Biochemist: This site on the acyl carrier protein from Alphaproteobacteria sets greasy side chains, which shed water readily, beside charged and polar ones, which are costly to bury. How does a nanobody cover such a mixed surface?

The target sequence is: MEQKLITVVAAALGVDPELLKLDSAAGEIEAWDSVAQINIVSEVEEEFGVSIPIEKIAELHTIRDFLLYLGAK

The starting nanobody is: QVQLVESGGGLVQTGDSLRLSCAASGRSVSELHMGWFRQAPGKERELVAAIHRRRGLPYYADFAKGRFTISRDNAKNMLYLRMSSLKPEDTAVYYCAASAGGRLSSKEEEYDYWGQGTQVTVSS

Predicted starting complex, target first:
Amino acid sequence: MEQKLITVVAAALGVDPELLKLDSAAGEIEAWDSVAQINIVSEVEEEFGVSIPIEKIAELHTIRDFLLYLGAK
Amino acid sequence: QVQLVESGGGLVQTGDSLRLSCAASGRSVSELHMGWFRQAPGKERELVAAIHRRRGLPYYADFAKGRFTISRDNAKNMLYLRMSSLKPEDTAVYYCAASAGGRLSSKEEEYDYWGQGTQVTVSS
């Protein structure tokens, strides 16, 4: 569910989902700072019913990277 | 209303460890985004670490990574900051803060509830 993921990330960032795509990256989006990363992870975990290992959170650079963790539900 | 009371500050030596505690009342710490801020003399108050209300995912400022650990105890309604490898630059008043808002933030204006602060002094 790629569009659902984009929508969740956009809401966590406070940006228009039309501005985002799977290859959108933290380095390209000013609002996507380290605190935003935690908010994004938390919202994705809740919405998709998954748990992302804490040591992997810093490795999530693009929206596409989250797809690796979304298969469990 | 939420009340926050910090404790555990004091005078320590460079390289020491210290654990700060924050007793919360009025609401469960699990319902709040919580954090530790610090203010050194002549500087603006800055975030040290924060903990997201869901699952308790932590965020750390760059200077705190690897040295400080934020945690909470839901049963005791406590927030903690374990500080290790302390440096003189860590000398500051440390504040416990909480937000009932929808997102975790590093900005002090996003936090609704504040403790009175506890002094940490690290001598060389």

Structural biologist: We can follow it swap by swap, comparing each trial with the baseline, the best design so far. All structures and outcomes here are computed predictions about the interface, not measurements. Numbering runs sequentially along each chain, without an antibody scheme.

Biochemist: What does L57G do, in the binder's CDR2 loop?

Structural biologist: The starting design has no reliable placement on the target, so L57 has no contacts to assign. The variant is expected to be a weaker binder. Its placement is also uncertain, leaving the loss unexplained.

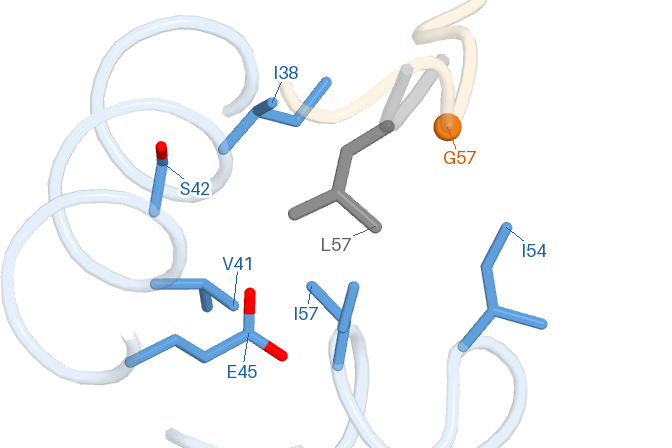
L57G near target I38, V41 and I57, with the old side chain gray, the new one orange and target residues blue. Dashes in these pictures mark polar contacts in a single prediction; the text counts only contacts that most of the models share.

Biochemist: And H52N+R54I, in the same loop?

Structural biologist: Neither original residue has known partners, and the pair is expected to give a weaker binder. The model still does not settle on the target, and this trial cannot separate the two swaps.

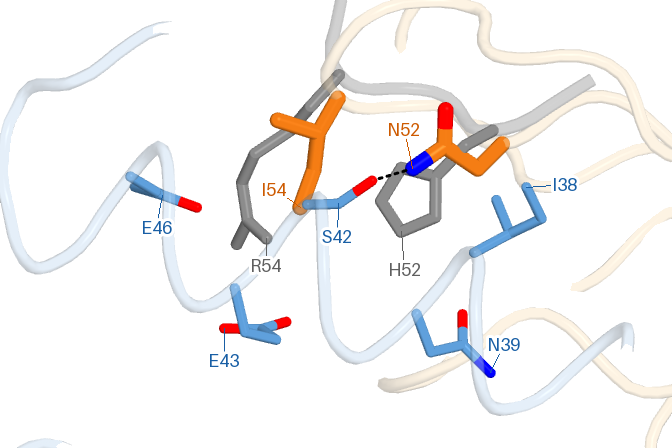
H52N+R54I beside target I38, S42, E43 and E46.

Biochemist: What about L104F+S105T, in CDR3?

Structural biologist: What L104 and S105 touch is likewise unresolved. A weaker binder is expected. Both swaps add bulk, but I have no dependable geometry to show whether that matters.

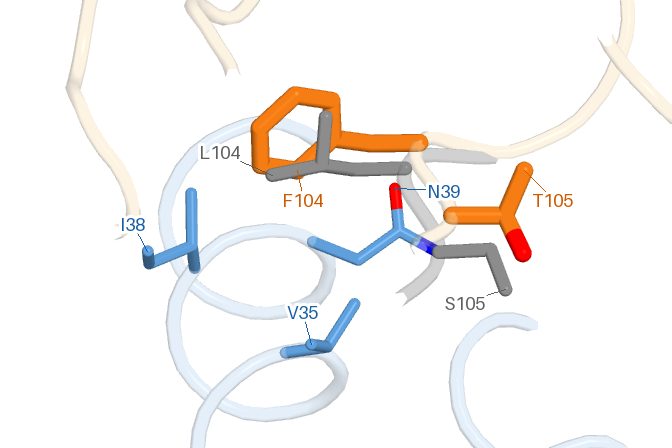
L104F+S105T near target V35, I38 and N39.

Biochemist: How does R54F fare?

Structural biologist: R54 has no defined partner, and predicted binding is about the same after the swap. The phenylalanine lies against target E45 and E46, to no clear benefit, so the baseline stays.

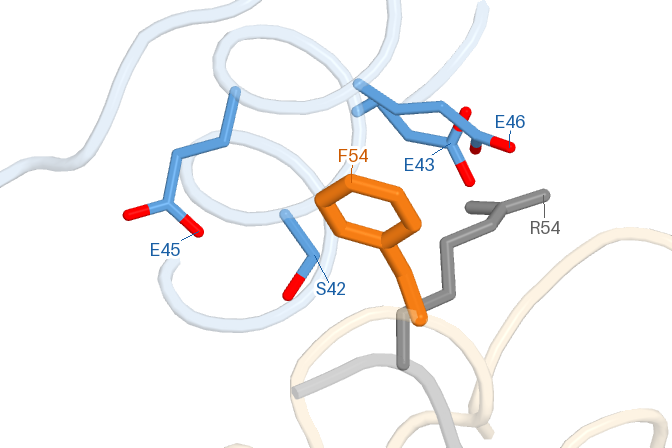
R54F with target S42, E43, E45 and E46.

Biochemist: What happens with L57E?

Structural biologist: It puts a negative charge in place of that unplaced leucine, and the design is expected to be a weaker binder. No trustworthy contacts emerge. Since glycine also loses, leucine's hydrophobic side chain may be useful here.

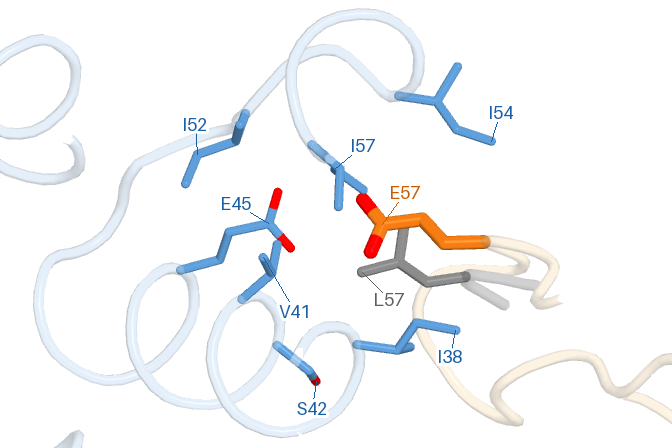
L57E near target I38, V41, E45 and I57.

Biochemist: And R54I alone?

Structural biologist: With R54's contacts still unknown, the prediction is an essentially unchanged binder, again without a settled position. That suggests H52N contributed to the earlier loss, at least alongside I54.

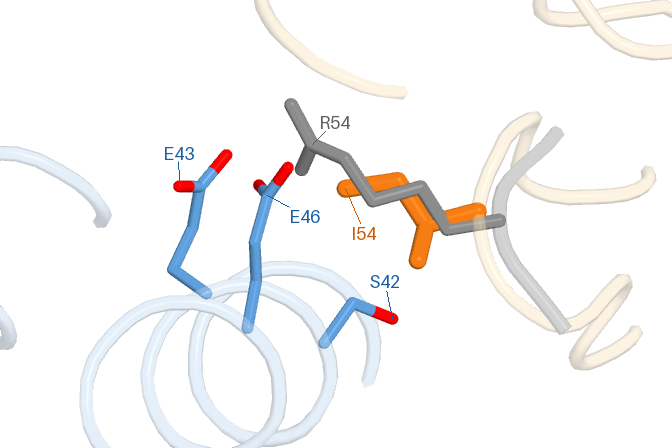
R54I beside target S42, E43 and E46.

Biochemist: What about R54I+S106A?

Structural biologist: S106, in CDR3, cannot be placed against the target any more than R54 can. This design is expected to bind about as well as the start, which remains the baseline. Neither new residue has reliable contacts.

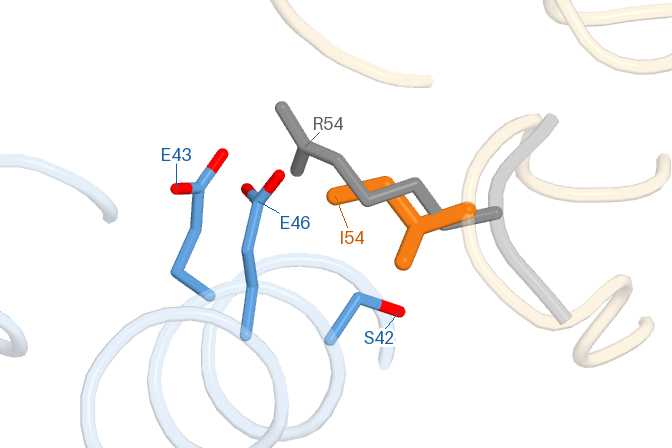
The R54I swap near target S42, E43 and E46.

Biochemist: What does G102R do in CDR3?

Structural biologist: G102 has no side chain and no established contact. With arginine, the design is expected to be a stronger binder and becomes the baseline. R102 forms a salt bridge with target E43, and that charge pairing plausibly helps fix the nanobody's position.

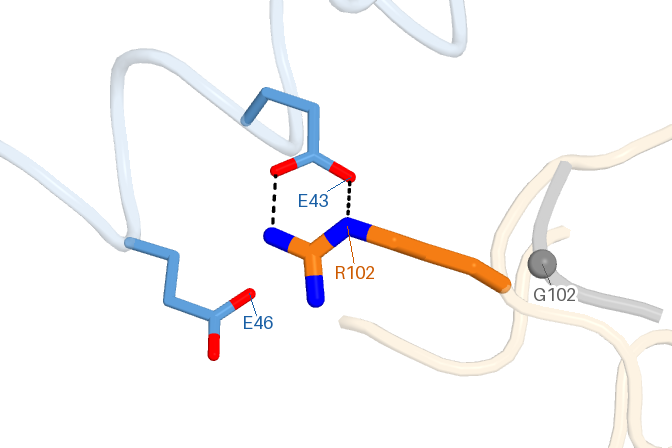
G102R with target E43 and E46.

Biochemist: On that baseline, what about H52N+R103Y?

Structural biologist: Binder H52 rests on target I38 and S42, hydrogen bonding to the serine. Binder R103 touches target A12 and N39 and hydrogen bonds to the A12 backbone. The result is expected to be a much stronger binder, and both swaps carry forward.

N52 keeps the I38 contact, while Y103 spreads across target A12, N39 and E43. Binder R54 also goes from simply touching target E46 to forming a salt bridge with it. The broad ring and the new charge pair may both help, but neither swap can take sole credit.

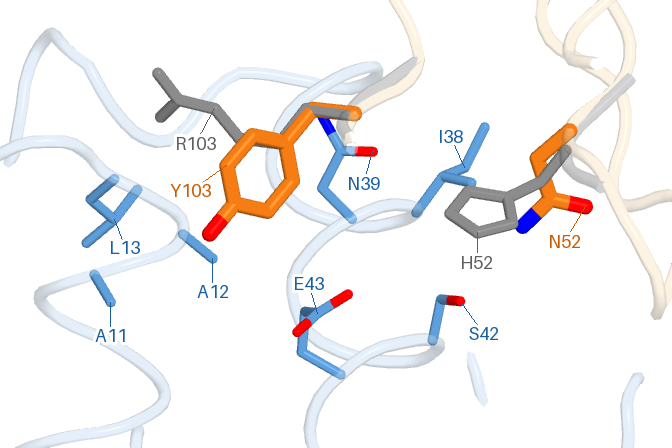
H52N+R103Y among target A12, I38, N39, S42 and E43.

Biochemist: What does R54I do in this setting?

Structural biologist: R54 now has that salt bridge to target E46, and a much weaker binder is expected without it. Isoleucine only grazes target S42 and E46, although binder N52 gains a hydrogen bond to S42. A once neutral swap has become costly, probably because there is now a charge pair to lose.

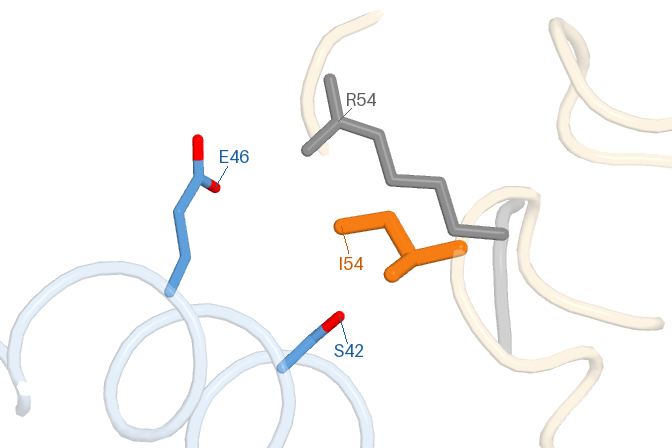
R54I next to target S42 and E46.

Biochemist: And R53L+R54Y?

Structural biologist: Binder R53 only brushes target E43 and E46, while R54 pairs with E46. This variant is expected to be a weaker binder. L53 finds no lasting contact. Y54 lies against target S42 and E46 and hydrogen bonds to E43, and binder N52 gains its bond to S42. These additions apparently do not repay removing two positive charges beside an acidic patch.

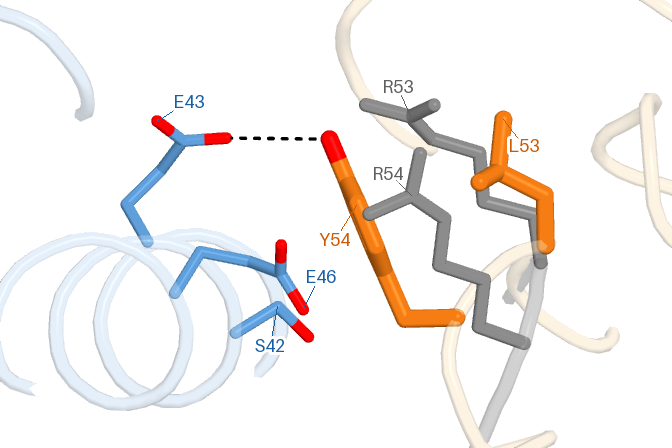
R53L+R54Y near target S42, E43 and E46.

Biochemist: How about P58M+S106Q, one swap in each loop?

Structural biologist: P58 makes only glancing contact with target I38, as S106 does with target V35. Together the swaps are expected to make a stronger binder, which becomes the baseline. M58 still just skims I38, but Q106 settles against V35.

Elsewhere, binder N52 hydrogen bonds to target S42, binder R53 forms a salt bridge with target E43, and binder L57 reaches target V41, while binder Y59 leaves target S34. Glutamine's longer reach may help, but so may the wider adjustment, and the two swaps are not separated.

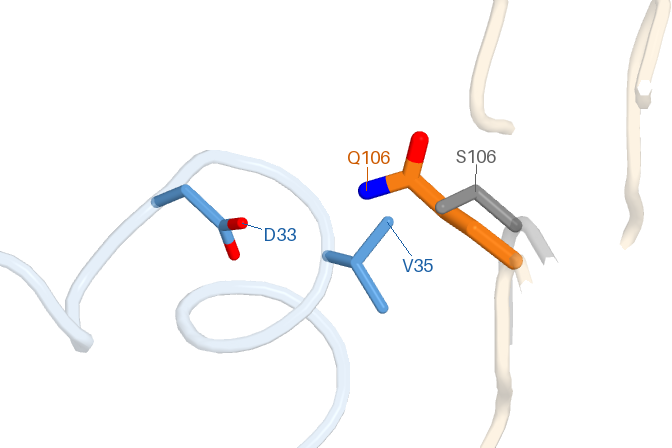
The S106Q swap beside target D33 and V35.

Biochemist: What happens with L104I?

Structural biologist: L104 sits against target V35 and I38, and its backbone hydrogen bonds to target N39. The isomer is expected to be a much weaker binder. I104 keeps all those contacts, so they do not explain the drop. Binder R53 loses its bridge to target E43, while binder Y59 regains target S34. Perhaps branching closer to the backbone shifts how the loops sit.

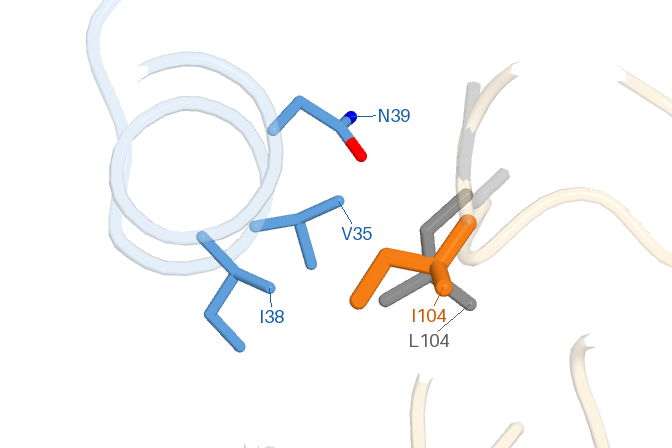
L104I with target V35, I38 and N39.

Biochemist: And N52H, restoring the starting residue?

Structural biologist: N52 touches target I38 and hydrogen bonds to target S42. Going back is expected to give a weaker binder. Histidine keeps both interactions and also presses against S42, so no lost contact accounts for it. The smaller asparagine may fit better in this background, though it appeared unhelpful in the early pairing with R54I.

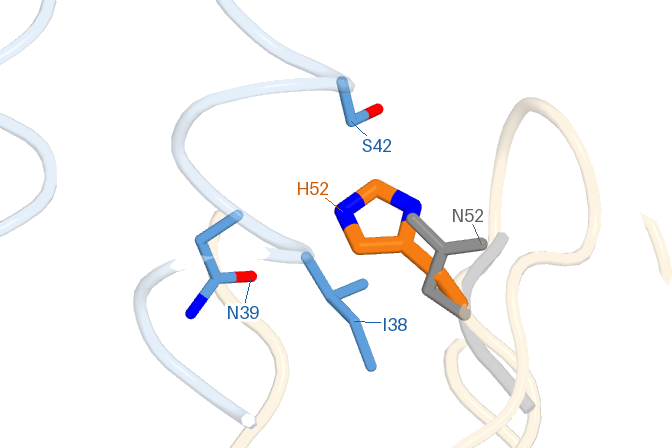
N52H beside target I38, N39 and S42.

Biochemist: What about L57F?

Structural biologist: Binder L57 nestles against a hydrophobic patch made of target I38, V41 and I57. With phenylalanine, the expectation is a weaker binder. The ring retains those partners and extends to target E45, possibly crowding a carboxylate that prefers water. Along with the glycine and glutamate results, that points to a medium-sized aliphatic side chain.

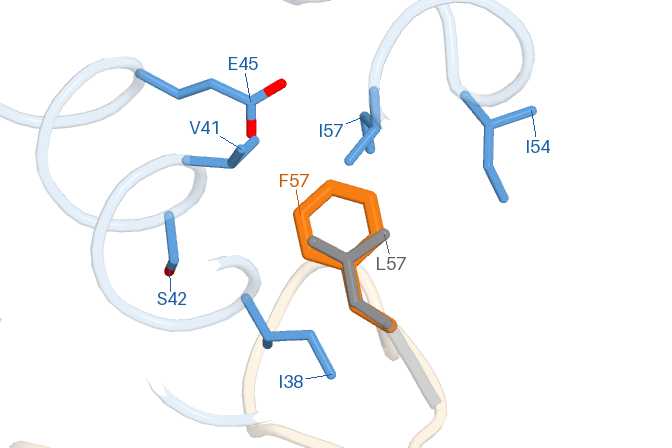
L57F among target I38, V41, E45 and I57.

Biochemist: How does Y103Q fare?

Structural biologist: Y103 covers target A12, N39 and E43. The glutamine version is expected to be a far weaker binder. Q103 retains only N39, and binder R53 loses its salt bridges to target E43 and E46. The ring probably both covers surface and supports the arrangement that lets CDR2 reach those acids.

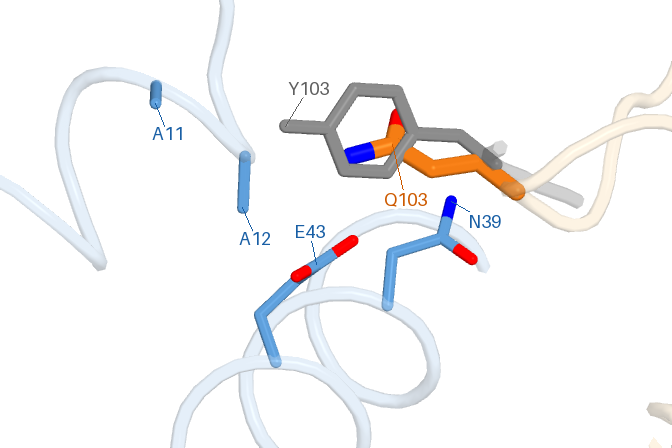
Y103Q near target A11, A12, N39 and E43.

Biochemist: And R55F, in CDR2?

Structural biologist: R55 forms a salt bridge with target E45 and a hydrogen bond to the backbone of target I52. A much weaker binder is expected from this swap. F55 lies against target S42 and E45, but it has neither a charge nor a hydrogen bond donor, which likely explains the loss.

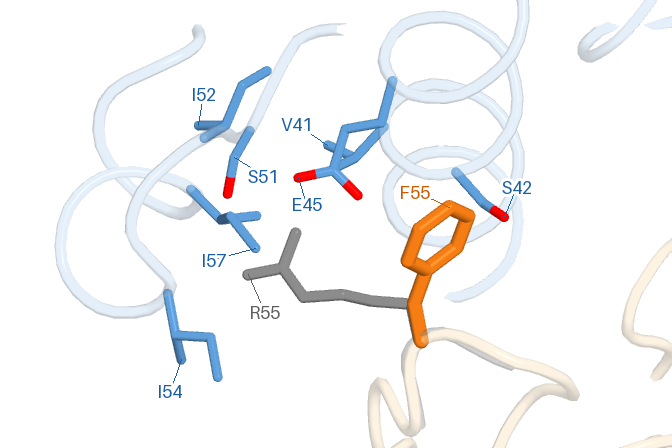
R55F with target S42, E45 and I52.

Biochemist: Which design comes out best overall?

Structural biologist: The one carrying H52N+P58M+G102R+R103Y+S106Q. It is expected to be a much stronger binder than the start, and its interface is predicted with confidence.

Its sequence is: QVQLVESGGGLVQTGDSLRLSCAASGRSVSELHMGWFRQAPGKERELVAAINRRRGLMYYADFAKGRFTISRDNAKNMLYLRMSSLKPEDTAVYYCAASAGRYLSQKEEEYDYWGQGTQVTVSS

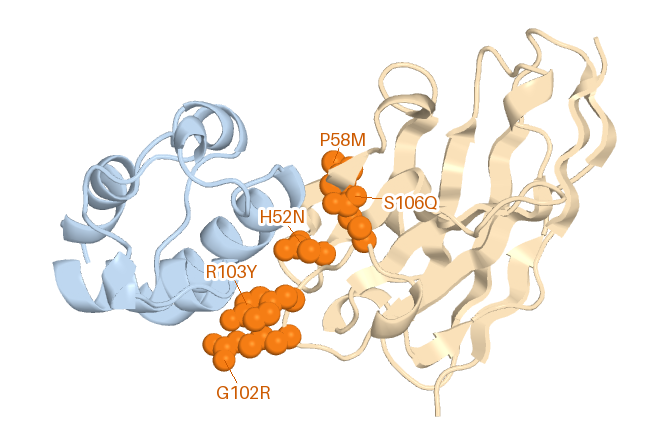
The whole final complex, with the target pale blue, the binder pale orange and side chains that differ from the start as orange spheres.

Biochemist: So what does this target want from a binder?

Structural biologist: The predictions favor arginines facing its glutamates. Binder R102 pairs with target E43, binder R53 with target E43 and E46, and binder R55 with target E45, while also bonding to the target backbone at I52. Arginine is favored at binder position 54 too, although its earlier bridge is not among the final design's main contacts.

For the hydrophobic surface, they favor leucines: binder L57 on target I38, V41 and I57, and binder L104 on target V35 and I38, with a backbone hydrogen bond to target N39. Binder position 103 suits a tyrosine ring spanning target A12, N39 and E43, and position 52 a compact asparagine bonding to target S42. Binder Y59 and Q106 also cover target V35, though their separate contributions are unknown.

The predictions argue against trading salt-bridging arginines for hydrophobic residues, replacing the tyrosine at 103 with glutamine, or changing the size or branching of those leucines. A swap that keeps or adds contacts can still weaken predicted binding, and one that looks harmless before the binder has a settled position can be costly afterward.